Designing a minibinder for a cystatin domain of human kininogen-1

A phenylalanine projects from the first helix of this cystatin kininogen-type domain of human kininogen-1, at a site that also includes the edge of a beta sheet and a short helix bearing a tryptophan. All structures and binding outcomes here were computed, and none came from measurement.

Target sequence: CNDKDLFKAVDAALKKYNSQNQSNNQFVLYRITEATKTVGSDTFYSFKYEIKEGDCPVQSGKTWQDCEYKDAAKAATGECTATVGKRSSTKFSVATQTCQITPAE

Starting binder: DVPIVTFSTREMLNDALEELQEYMDKKIGNLTGEQKRRAREAVEEIKEIIEENPNMDVMEIMSMLRRAYREVLAEDSN

In the starting model, the binder's N-terminal strand paired with target residues A35 to V39. Its first helix lay across target F7, and its third helix met target Y30, W64 and Y69.

1. E19G/D57I improved predicted binding. In the binder's first helix, E19 had rested against target F7 and K8, whereas glycine only grazed F7. In the loop before the third helix, I57 kept contact with target Y30 and Y69 but lost the aspartate's hydrogen bond to Y69. Binder M12 also gained contacts with target T33, E34 and A35, perhaps because a smaller residue 19 let the helix settle. Neither mutation was tested alone, and both were carried forward.

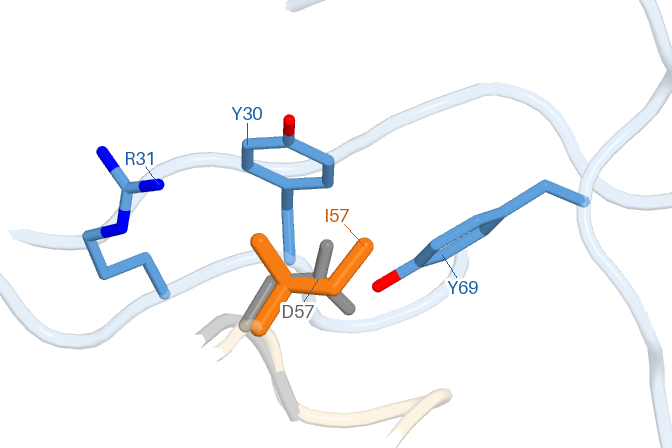
D57I beside target Y30, R31 and Y69, with the old side chain gray, the new one orange and target residues blue. Only one of the repeated predictions is pictured each time, with dashes for its possible hydrogen bonds; the discussion ignores those that don't recur across predictions.

2. With D15Q/V58L, predicted binding was essentially unchanged. Like the aspartate, Q15 in the binder's first helix hydrogen-bonded to the target backbone around F7. In the third helix, L58 kept the backbone bond to target Y30 but lost touch with W64. The main interactions apparently survived, and neither mutation was kept.

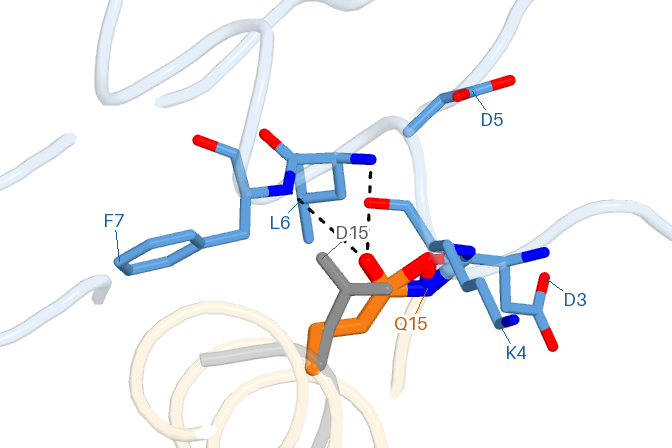
D15Q with target residues D3 to F7.

3. V5D/N55E also left predicted binding about the same and was set aside. Binder position 5 paired with target K37 through its backbone, which aspartate could do as well as valine. In a binder loop, E55 gave up a backbone hydrogen bond to target R31 at no evident net cost.

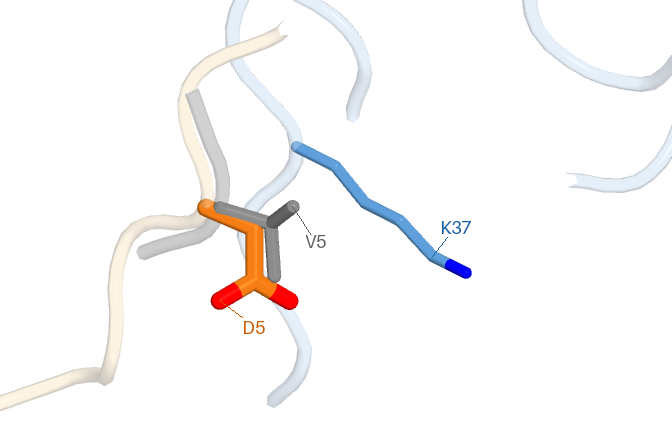
V5D next to target K37.

4. I4D/V58L sharply reduced predicted binding and was discarded. The complex could not be modelled reliably, so there were no new contacts to interpret. Since V58L had been tolerated in variant 2, suspicion fell on I4D. Binder I4 had leaned on target T36, and a charge there may have disturbed the strand pairing.

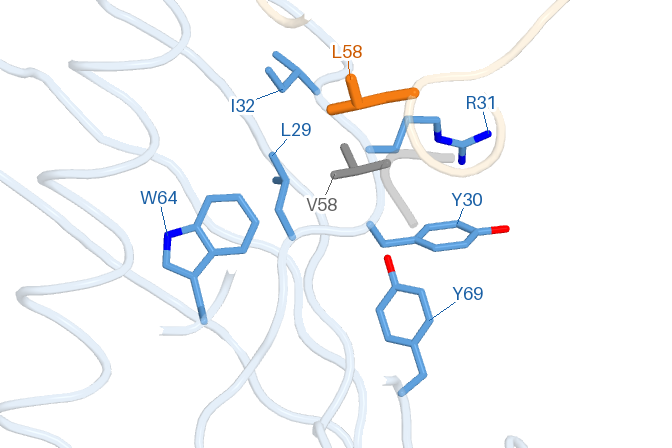
V58L with target residues including L29, Y30 and W64.

5. For T6V/G19W/I57F, predicted binding fell far below that of the best design so far. Binder V6 still touched target T36, and F57 exchanged target Y69 for R31. W19 spread across target F7, K8, D11, W64 and Q65, while binder M12 lost its contacts with target T33 to A35. The bulky ring plausibly levered the helix out of place, although its effect was not isolated. All three mutations were dropped.

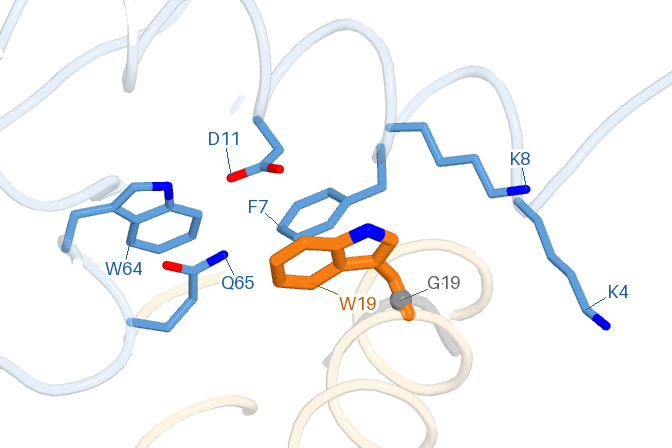
G19W among target K4, F7, K8, D11, W64 and Q65.

6. D15S/V58F made little difference to predicted binding. Binder S15 still hydrogen-bonded to the target backbone, at D3 and F7, and F58 added target F7 to the valine's contacts. Losses elsewhere, including binder I57 against target Y69, may have offset that gain. The variant was not adopted.

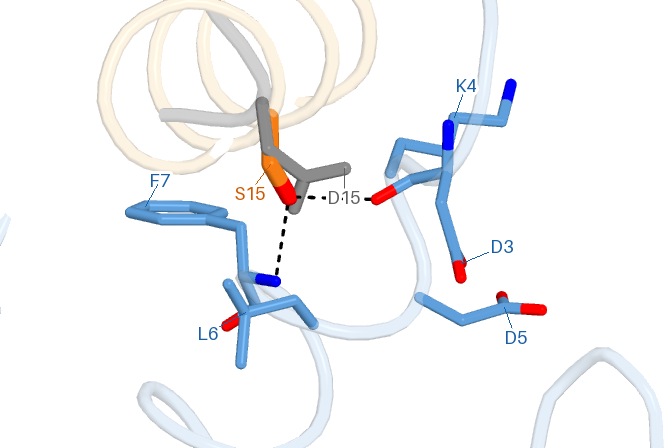
D15S alongside target residues D3 to F7.

7. After D15Q/L20H, predicted binding held steady. Binder Q15 again bonded to the target backbone. Farther along the helix, position 20 traded a nonpolar contact with target F7 for a hydrogen bond to Q65, seemingly an even exchange. Neither mutation was retained.

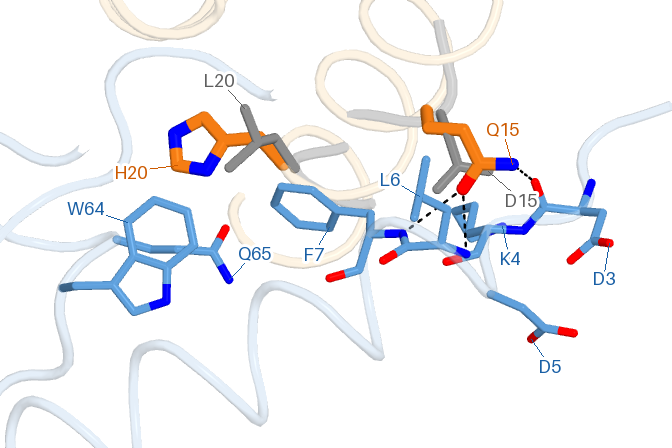
D15Q/L20H with target D3 to F7, W64 and Q65.

8. M59L/R66N, both in the binder's third helix, left predicted binding roughly unchanged. L59 stayed against target Y69 but lost V28 and E68. N66 gave up the arginine's salt bridge to target E68 and its hydrogen bond to the Q65 backbone. These links appeared dispensable, as polar contacts often are when water competes for them. The best design so far remained variant 1.

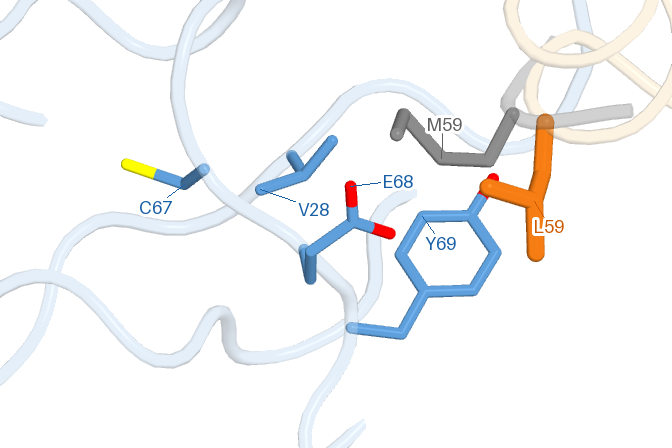
M59L near target V28, C67, E68 and Y69.

9. F7Y/I57T slightly improved predicted binding. In the loop after the binder's strand, Y7 kept an aromatic ring against target L6, A35, T36 and Y45 and held the backbone bond to A35, though it lost K37. T57 touched target Y30 and R31 instead of Y30 and Y69, and nearby binder M59 gained a backbone bond to target Y30. That bond may have helped, but the mutations' effects could not be separated. Both were carried forward.

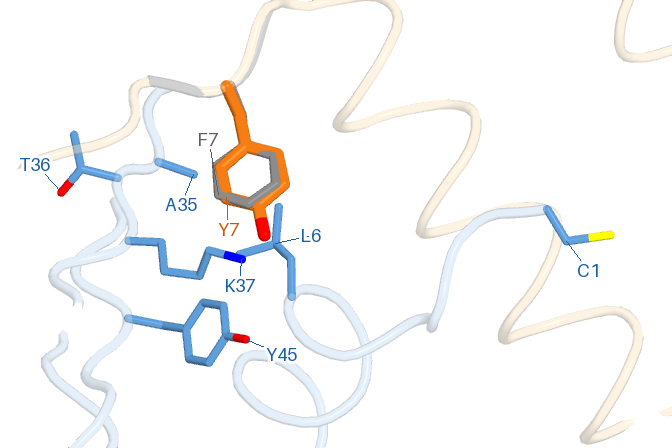
F7Y among target C1, L6, A35, T36, K37 and Y45.

10. I4T/V5H produced no clear change in predicted binding and was not kept. Binder H5 preserved the backbone bond to target K37, while T4 only brushed target T36 to T38. Firm packing at position 4 thus seemed unnecessary, suggesting that variant 4 had suffered more from adding aspartate than from removing isoleucine.

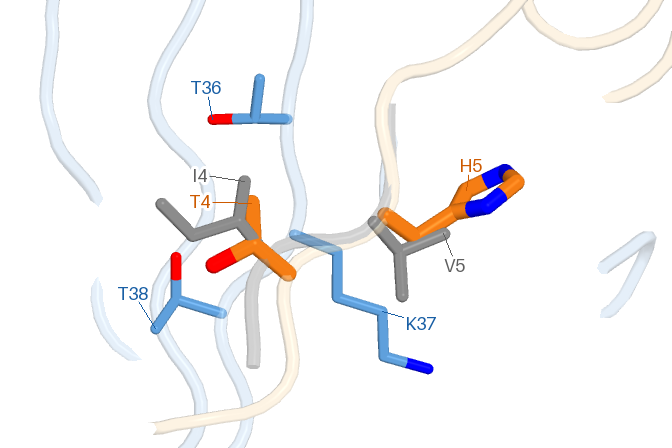
I4T/V5H along target T36, K37 and T38.

11. With Y7L/M59Y, predicted binding was reduced. Binder Y59 made the same contacts as methionine, with target Y30 and Y69. L7, however, held only target L6 and A35, losing T36 and Y45. The likelier cause was therefore the missing ring at position 7, whose broad face leucine cannot supply. Variant 9 stayed the best design so far.

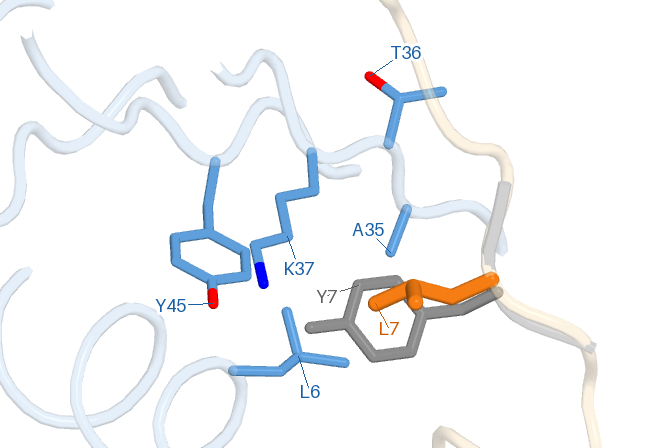
Y7L with target L6, A35, T36, K37 and Y45.

12. V5H/E18Y/M24Y improved predicted binding. In the binder's first helix, Y18 lay against target N2 and K4, where glutamate had touched only K4. M24 had lacked a stable contact, but Y24 reached the backbone of target Q65 with a hydrogen bond, and binder L20 gained target W64. H5 simply kept the backbone bond to target K37 and had appeared neutral in variant 10, so one or both tyrosines probably supplied the gain. All three mutations were carried forward.

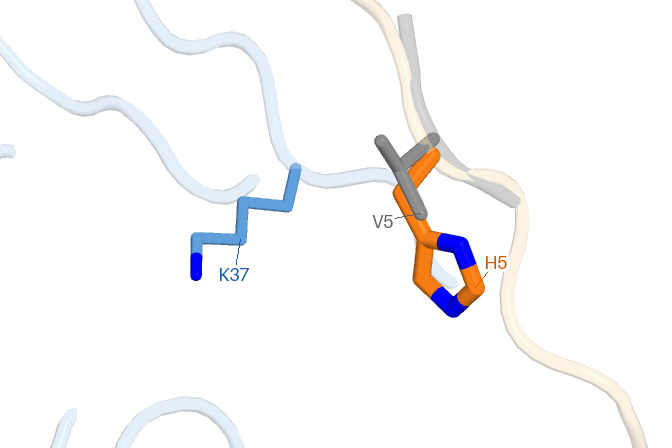
V5H beside target K37.

13. D15S/N30G/S63R left predicted binding much as it was. Serine removed a negative binder charge close to target D3 and bonded to the backbone of D3 and F7, but binder Y7 lost target Y45 and binder M59 lost its bond to target Y30, possibly cancelling any benefit. In a binder loop, position 30 still made no lasting contact, and R63 in the third helix only skimmed target E68 and Y69. None was kept.

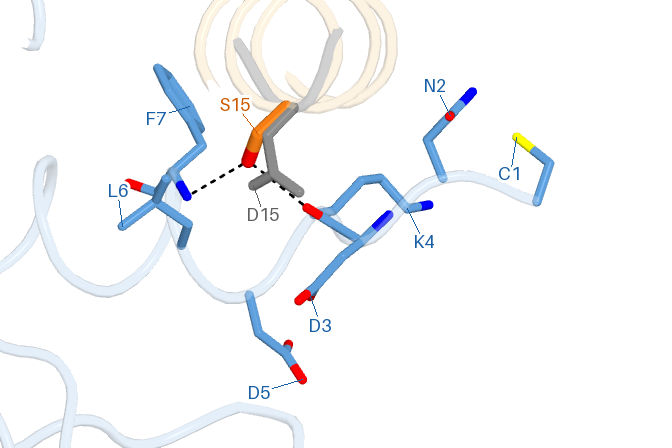
D15S with target residues C1 to F7.

14. For D15S/K36R, predicted binding was again effectively unchanged. Binder S15 made the same bonds as in variant 13, accompanied by the same losses at binder Y7 and M59. Position 36, in the binder's second helix, had no persistent target contact as lysine or arginine. This variant was also set aside.

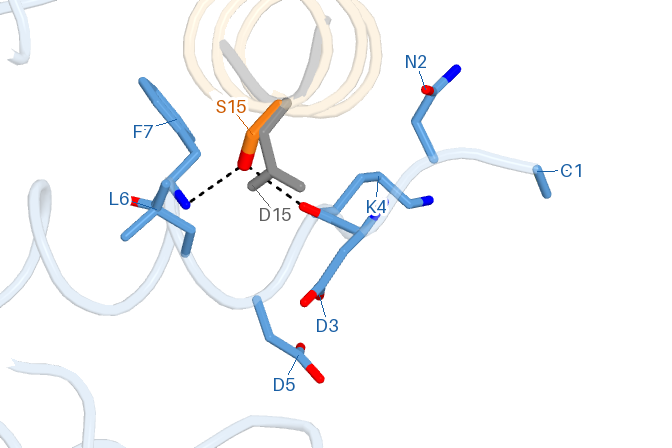
D15S near the target's N-terminal residues, C1 to F7.

The best design overall was variant 12, whose predicted binding was greatly improved over the start. It carried V5H/F7Y/E18Y/E19G/M24Y/D57T.

Final binder: DVPIHTYSTREMLNDALYGLQEYYDKKIGNLTGEQKRRAREAVEEIKEIIEENPNMTVMEIMSMLRRAYREVLAEDSN

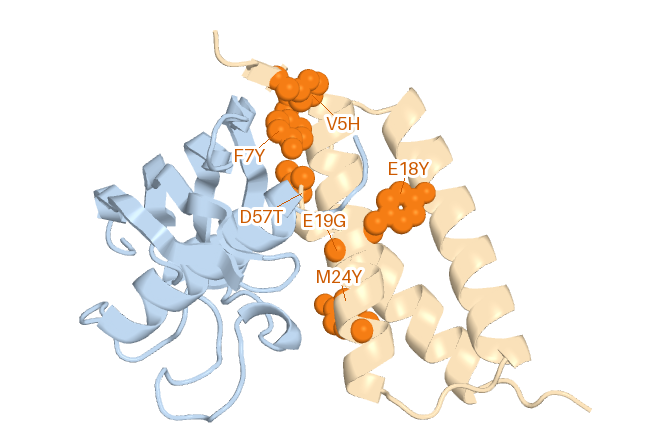
The final complex, with the target pale blue, the binder pale orange and side chains that differ from the start as orange spheres.

The predictions favored a binder anchored by backbone hydrogen bonds, from positions 3, 5 and 7 to target V39, K37 and A35, and from 58 and 59 to target Y30. Binder position 5 accepted varied side chains, and 58 accepted several nonpolar ones. Position 7 did best with an aromatic ring against target L6 and Y45, near binder M12 on the target's sheet.

Along the binder's first helix, the models favored a hydrogen-bonding side chain at 15, glycine at 19 facing target F7, and tyrosines at 18 and 24, with Y23 and K27 engaging target D66. Threonine suited binder position 57, while the salt bridge from 66 appeared optional. The changes to avoid, each inferred from variants with several mutations, were aspartate at binder position 4, loss of the ring at 7 and a bulky side chain at 19.